Side-chain substitutions in an antibody against a DUF3718 protein

The target is a DUF3718 domain-containing protein from Sphingomonadales: MNQLIVASLALILTAGSAAAHPQAAKACDLTVNFGSYAMGIDRPTFTKVEQLLARDRGVARSDQQRWGREGEVTICVDTKRRADTTRLYSRIRALFPRKPRGPLTVETASGAKFQSPRSLPHG

The starting binder is an antibody Fv with heavy and light variable domains: VH: EVQLVQSGAEVKKPGSSVKVSCKASGGIFLDYVFSWVRQAPGQGLEWMGVIAHKYGVANYAQKFQGRVTITADESTSTAYMELSSLRSEDTAVYYCARHSRSSSSHVLEYWGQGTLVTVSS VL: NFMLTQPHSVSESPGKTVTISCTRSSGSIGDSPVQWYQQRPGSAPTTVIYENNKRPSGVPDRFSGSIDSSSNSASLTISGLKTEDEADYYCQSFDFQTNYLVFGGGTKLTVL

The predicted pose of the binder on its target:
Amino acid sequence: MNQLIVASLALILTAGSAAAHPQAAKACDLTVNFGSYAMGIDRPTFTKVEQLLARDRGVARSDQQRWGREGEVTICVDTKRRADTTRLYSRIRALFPRKPRGPLTVETASGAKFQSPRSLPHG
Amino acid sequence: EVQLVQSGAEVKKPGSSVKVSCKASGGIFLDYVFSWVRQAPGQGLEWMGVIAHKYGVANYAQKFQGRVTITADESTSTAYMELSSLRSEDTAVYYCARHSRSSSSHVLEYWGQGTLVTVSS
Amino acid sequence: NFMLTQPHSVSESPGKTVTISCTRSSGSIGDSPVQWYQQRPGSAPTTVIYENNKRPSGVPDRFSGSIDSSSNSASLTISGLKTEDEADYYCQSFDFQTNYLVFGGGTKLTVL
């Protein structure tokens, strides 16, 4: 399954729904996406990111939205300052393992993006 | 049609290891996701772990972590489950099962015939 | 980290209807699709219901599945019971907290 395509569409759809509310839906300052290779998400990495976000004083809000049938989840983070977004992006990227147990993406509203490499037995 | 054919019954001594094979036919082996499920005599089904060979990822139930290894060999279209440090309570029928490709990936769509492993002193 | 609990056994007469329950201990039954497997003595399991209420090709329409959020359970219903329906039945779901497949304890159906 191609989890990266689904994650990109989910972000586009959430931005498009702003017109249906009395106030526009807020885009996330930072988005962390946890996809699945068909066996669930990379749970160890997800736990590390949750713990990082819970402890970091630059986090104003952190919300999780599940999608798909294999526990796929997107974490939407709002930060207190723009510098916090840049710093958190770097810290979260550093938590991504070399051999992830599912596809991982971290992205900022300003367009910085990192996707984990796909581990293939033949590639 | 997908068919899963497992290796034959084995009798093992406590402390040894067993490696059960599951040969798949039909379809593209690289795309297959396999679980191993065991059933002790008169007992229910117990999930042991899973491999997604295409992505080089395996996941094992906590009970078997450190004793089970699940692998696949694309050249022979065969999945394997190896269980080490065998005890009498590991006496069971061991099934391989292929996860569905056309519905939720957590549906076990095709099952092997089972392999009886008897652990006795 | 949830369990699926099934009755140990159920019995009913030919031609009647039986319902086998599968109750989830924590989290919502609706969080992950529920499968049902039939296992006759000496045989490997086979799928009779997948994704809560869908039947694979070849499974008679007298087999049906449902979920109920108020009781946090899934159900397998077999109408028009036949003696060949006598088997063990297992529900199964996925625990996205652990990435484990979770089986119910199984139910022995006797057709009297």

The site consists mostly of target loops. One, from Tyr37 to Ile41, offers nonpolar surface and backbone groups for hydrogen bonding. Another carries Arg69, Glu70 and Gly71, while Arg43 on a helix, Arg66 on a strand and Arg101 in a further loop add positive charge.

Residues are numbered sequentially along each chain, not by an antibody convention. Each round compares one substitution with the working design, the best so far. Every structure and outcome here reflects a computed view of the interface, not a laboratory measurement.

If heavy Y55M were made, predicted binding would probably be severely compromised. Tyr55, in CDR-H2, rests against target Tyr37 and Leu120. With methionine the antibody cannot be placed reliably, so its new contacts are unknown. A flexible chain may be a poor replacement for a broad, rigid ring. Tyrosine stays.

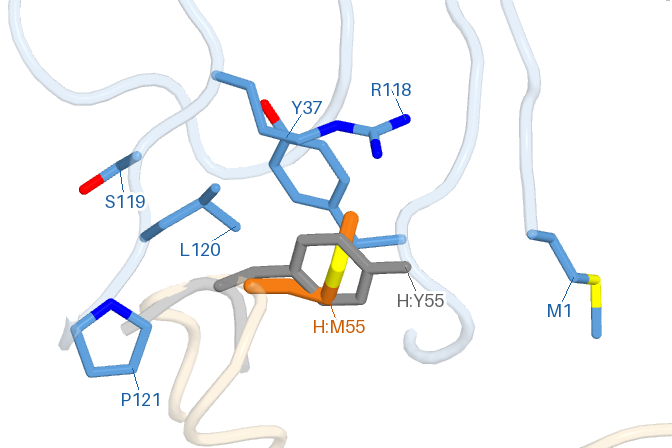
Heavy Y55M laid onto the earlier pose, with the old side chain gray, the new one orange and target residues, including Tyr37 and Leu120, blue. Throughout, dashed lines are the polar contacts of just the one model drawn; the text goes by what most predictions agree on, which may be fewer bonds.

With light F96I, modelled binding comes out stronger than for the working design. Phe96, in CDR-L3, lies against target Arg66 and Gly71, and its backbone hydrogen-bonds to target Arg43. Isoleucine gives up only the Arg66 contact. Meanwhile light Phe94 reaches target Glu70, and heavy Tyr55 gains a hydrogen bond to target Arg118. The smaller side chain may let the loop settle more comfortably. This substitution is carried forward.

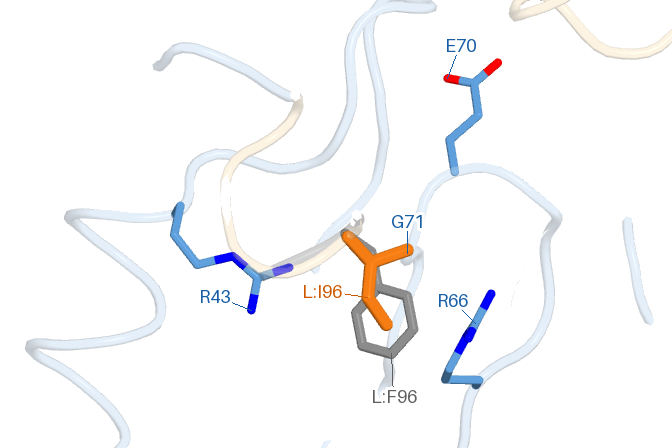
Light F96I with target Arg43, Arg66, Glu70 and Gly71.

The light D31S variant is expected to bind about as well as the working design. Aspartate and serine at this CDR-L1 position both hydrogen-bond to target Arg66 through their backbone. A main-chain bond can survive a change of side chain, which probably explains the tolerance. Aspartate is kept.

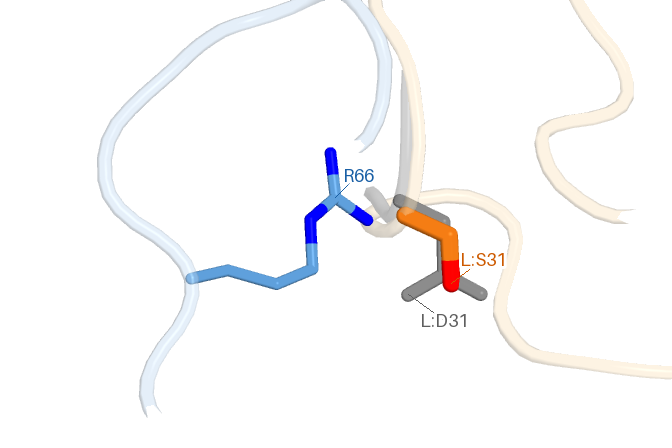
Light D31S beside target Arg66.

Introducing light F94L is predicted to lower binding sharply. The Phe94 ring in CDR-L3 covers target Gly40 and Glu70, spanning two loops of the site, whereas the leucine variant yields no dependable binding geometry. Glycine leaves its backbone open to a flat ring, and branched leucine may be unable to match that fit. Phenylalanine remains.

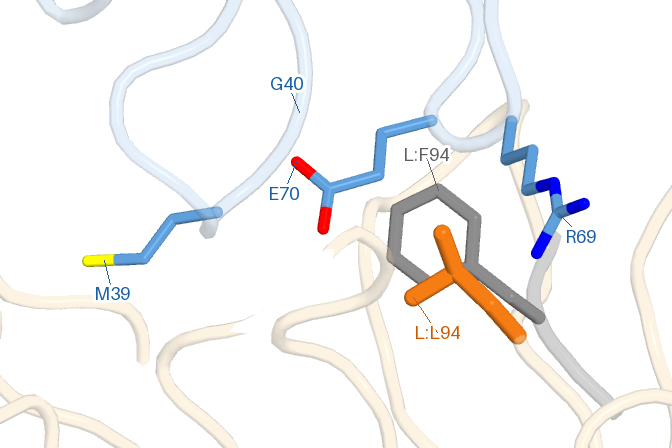
Light F94L with target Met39, Gly40, Arg69 and Glu70.

If heavy K54A were made, computed binding would probably be little changed. Lys54 in CDR-H2 sits near target Arg118, a like charge, and alanine makes no lasting contact. However, heavy His53 loses its contact with target Pro121, and heavy Tyr55 lets go of target Arg118. Those losses may offset any relief from repulsion. The working design keeps lysine.

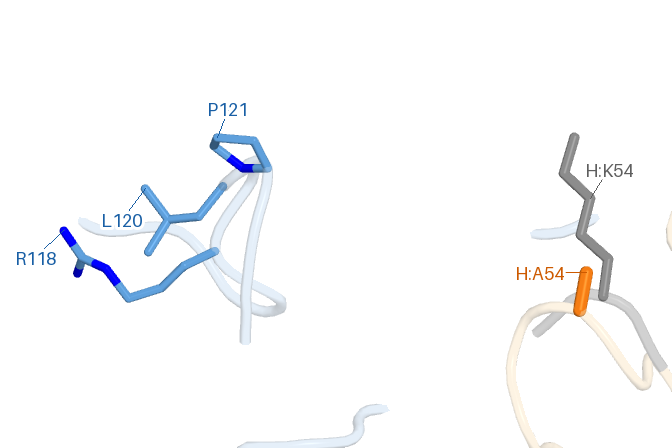
Heavy K54A near target Arg118, Leu120 and Pro121.

With heavy V50T, predicted binding comes out about equal to that of the working design. Valine and threonine have similar branched shapes, and either one meets target Met39 from this CDR-H2 position, so shape may be what counts. A hydrogen bond appears between heavy His106 and target Glu70 without evident benefit. Valine stays.

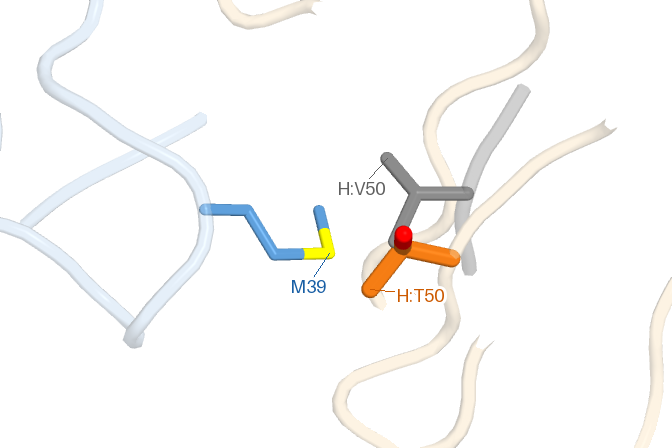
Heavy V50T beside target Met39.

The heavy R101I variant should, by prediction, bind more tightly than the working design. This CDR-H3 arginine has no stable partner on the target, and isoleucine only grazes target Ala38. Further along the loop, heavy Ser104 now hydrogen-bonds to target Arg69 and leans on target Glu70, which also gains a hydrogen bond from heavy His106. Heavy His53 and Tyr55 lose their contacts with target Pro121 and Arg118, respectively. The benefit is plausibly indirect, through a reseated loop or less positive charge facing an arginine-rich site. Isoleucine joins the working design.

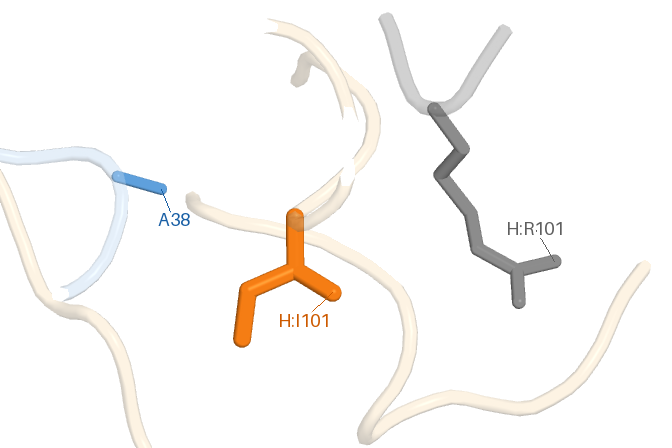
Heavy R101I near target Ala38, with the old binder laid onto the new pose.

Introducing light Q97D is expected to leave binding intact. Both glutamine and aspartate at this CDR-L3 position merely brush target Arg43, and the added negative charge forms no salt bridge. Elsewhere heavy His99 gains a hydrogen bond to the backbone of target Ala38, with no clear net effect. The substitution is not adopted.

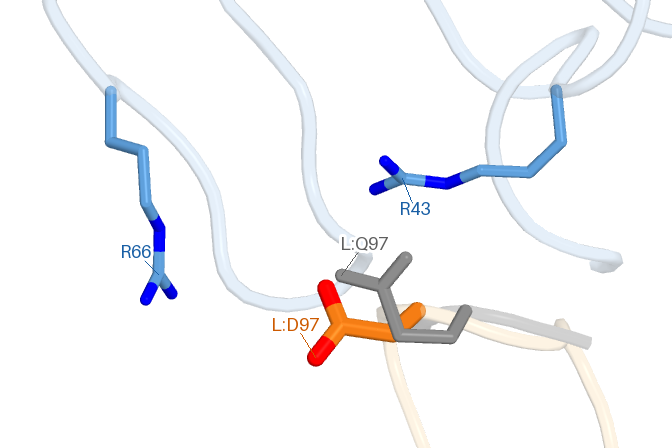
Light Q97D with target Arg43 and Arg66.

If heavy A58W were made, modelled binding would probably stay about the same. Ala58 in CDR-H2 has only marginal contact with target Met39. Tryptophan hydrogen-bonds to target Arg101, but through its backbone, so the large ring seems to add little. The bond between heavy Ser104 and target Arg69 is also lost. Alanine is retained.

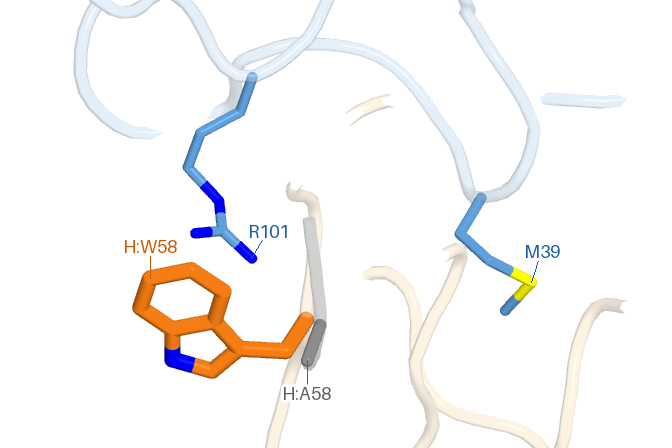
Heavy A58W with target Met39 and Arg101.

With light Q97N, computed binding comes out roughly level with the working design. The shorter amide skims target Arg43 just as glutamine does, and heavy Leu30 picks up a contact with target His122. Together with the aspartate round, this suggests a position that accepts several polar side chains. Glutamine stays.

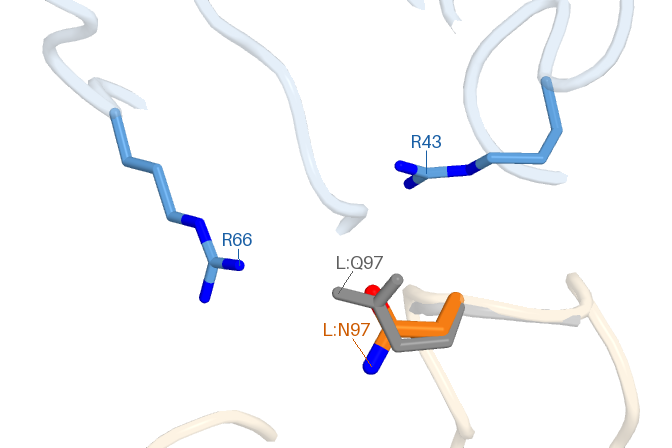
Light Q97N near target Arg43 and Arg66, with the old binder laid onto the new pose.

The heavy N59V variant is predicted to bind less tightly than the working design. Asn59 in CDR-H2 lightly touches target Met39 and Arg101. Valine sits more firmly on that methionine, heavy Val57 meets the arginine, and heavy His106 bonds to the backbone of target Ala38. These apparent gains do not explain the decline. Asparagine is kept.

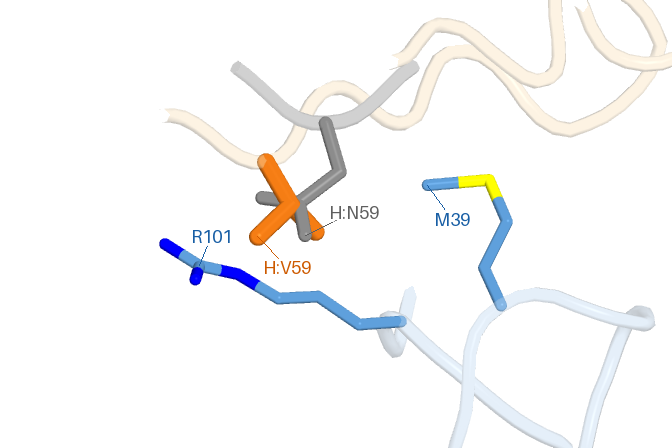
Heavy N59V with target Met39 and Arg101.

Introducing heavy Y55T is expected to lower binding greatly. Threonine still meets target Tyr37 but trades target Leu120 for Ser119. CDR-H3 changes too: heavy Ser104 loses its hold on target Arg69 and Glu70, and heavy His106 its bond to that glutamate, while heavy Ser105 takes up contacts with target Ala38 and Glu70. Since methionine also fares badly here, the likely requirement is a large aromatic surface. Tyrosine again stays.

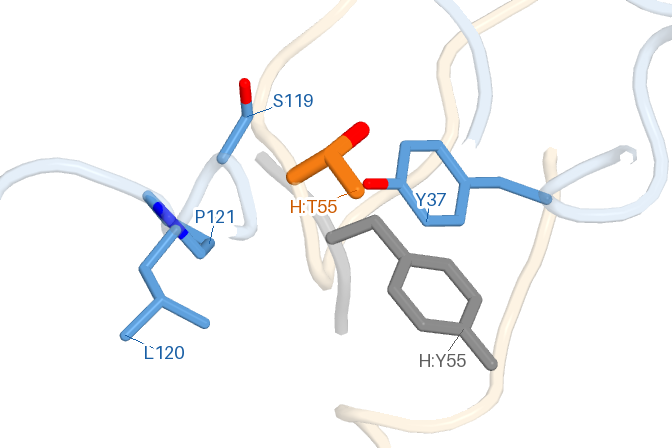
Heavy Y55T with target Tyr37, Ser119, Leu120 and Pro121.

If heavy H99R were made, predicted binding would probably be improved. His99 in CDR-H3 scarcely reaches target Ala38, whereas arginine hydrogen-bonds to its backbone. Arginine is longer and ends in a group well suited to donating to a carbonyl oxygen, which plausibly accounts for the gain. It enters the working design.

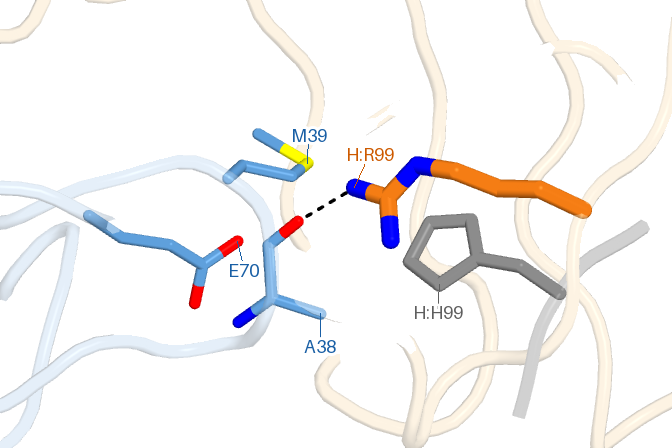
Heavy H99R with target Ala38, Met39 and Glu70.

With heavy R99S, modelled binding comes out weaker than for the working design. The bond to the backbone of target Ala38 disappears, and serine finds no consistent contact in its place. Serine can also donate a hydrogen bond, so reach appears to be what it lacks. Arginine remains.

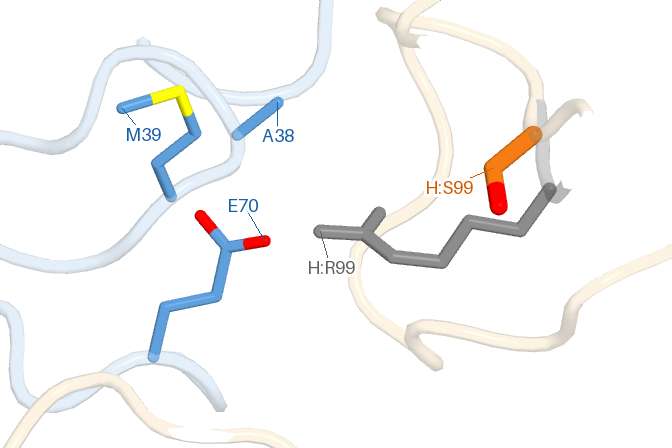
Heavy R99S with target Ala38, Met39 and Glu70.

The light P33G variant is expected to bind less tightly than the working design. Pro33 in CDR-L1 lies against target Arg69, and glycine loses that contact. A new backbone hydrogen bond from heavy Ala58 to target Arg101 does not make up for it. Removing the proline ring probably costs packing surface and may also loosen the loop. Proline is retained.

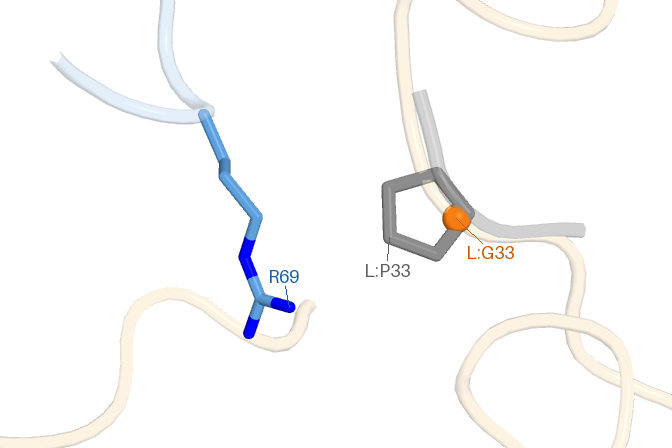
Light P33G beside target Arg69.

Introducing heavy S104D is predicted to leave binding essentially as it is. Ser104 in CDR-H3 hydrogen-bonds to target Arg69 and rests on target Glu70. Aspartate contacts both and forms a salt bridge with the arginine, but it also approaches the negative charge of target Glu72. Attraction and repulsion may roughly cancel, and serine stays.

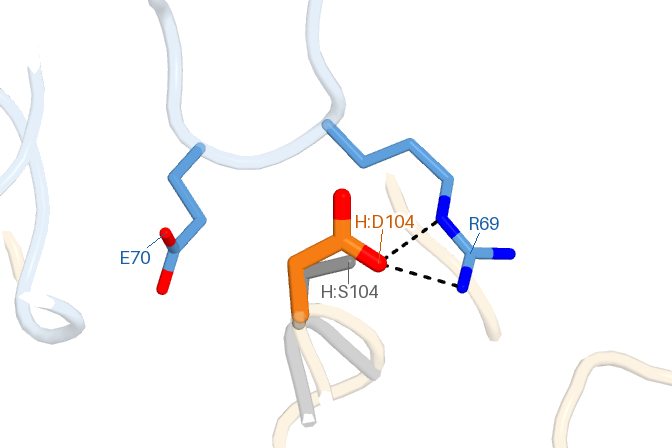
Heavy S104D with target Arg69 and Glu70.

The best design of the series combines light F96I with heavy H99R/R101I: VH: EVQLVQSGAEVKKPGSSVKVSCKASGGIFLDYVFSWVRQAPGQGLEWMGVIAHKYGVANYAQKFQGRVTITADESTSTAYMELSSLRSEDTAVYYCARRSISSSSHVLEYWGQGTLVTVSS VL: NFMLTQPHSVSESPGKTVTISCTRSSGSIGDSPVQWYQQRPGSAPTTVIYENNKRPSGVPDRFSGSIDSSSNSASLTISGLKTEDEADYYCQSFDIQTNYLVFGGGTKLTVL

Its predicted binding is far stronger than that of the starting antibody, and its interface is modelled with confidence.

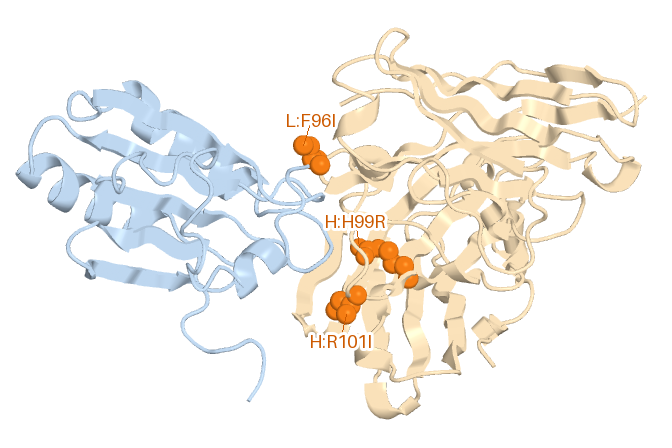
The whole final complex, with the target pale blue, the binder pale orange and the side chains that differ from the start as orange spheres.

The predictions favor a binder that covers the target loop from Tyr37 to Ile41 with well-fitted nonpolar groups. Aromatic rings appear most important: heavy Tyr55 against target Tyr37, and light Phe94 across target Met39, Gly40 and Glu70. Compact side chains at heavy 50, 52 and 57 surround the same methionine, and isoleucine is preferred to phenylalanine at light 96. The loop's backbone takes polar partners, with the long heavy Arg99 reaching target Ala38 and light Asn99 bonding to target Ile41.

On the charged side of the final model, target Arg69 is held by light Pro33, a salt bridge from light Glu51 and a hydrogen bond from heavy Ser104. Heavy His106 bonds to target Glu70, light Asp31 pairs with target Arg66, and light Gln97 bonds to target Arg43, although those two light positions tolerate the polar replacements tried. Isoleucine is favored over arginine at heavy 101, and asparagine over valine at heavy 59.

The predictions argue against replacing either key aromatic ring, shortening heavy Arg99 or exchanging light Pro33 for glycine. They also show no advantage in extra bulk at heavy 58, or in acidic side chains at light 97 and heavy 104, even with target arginines close by.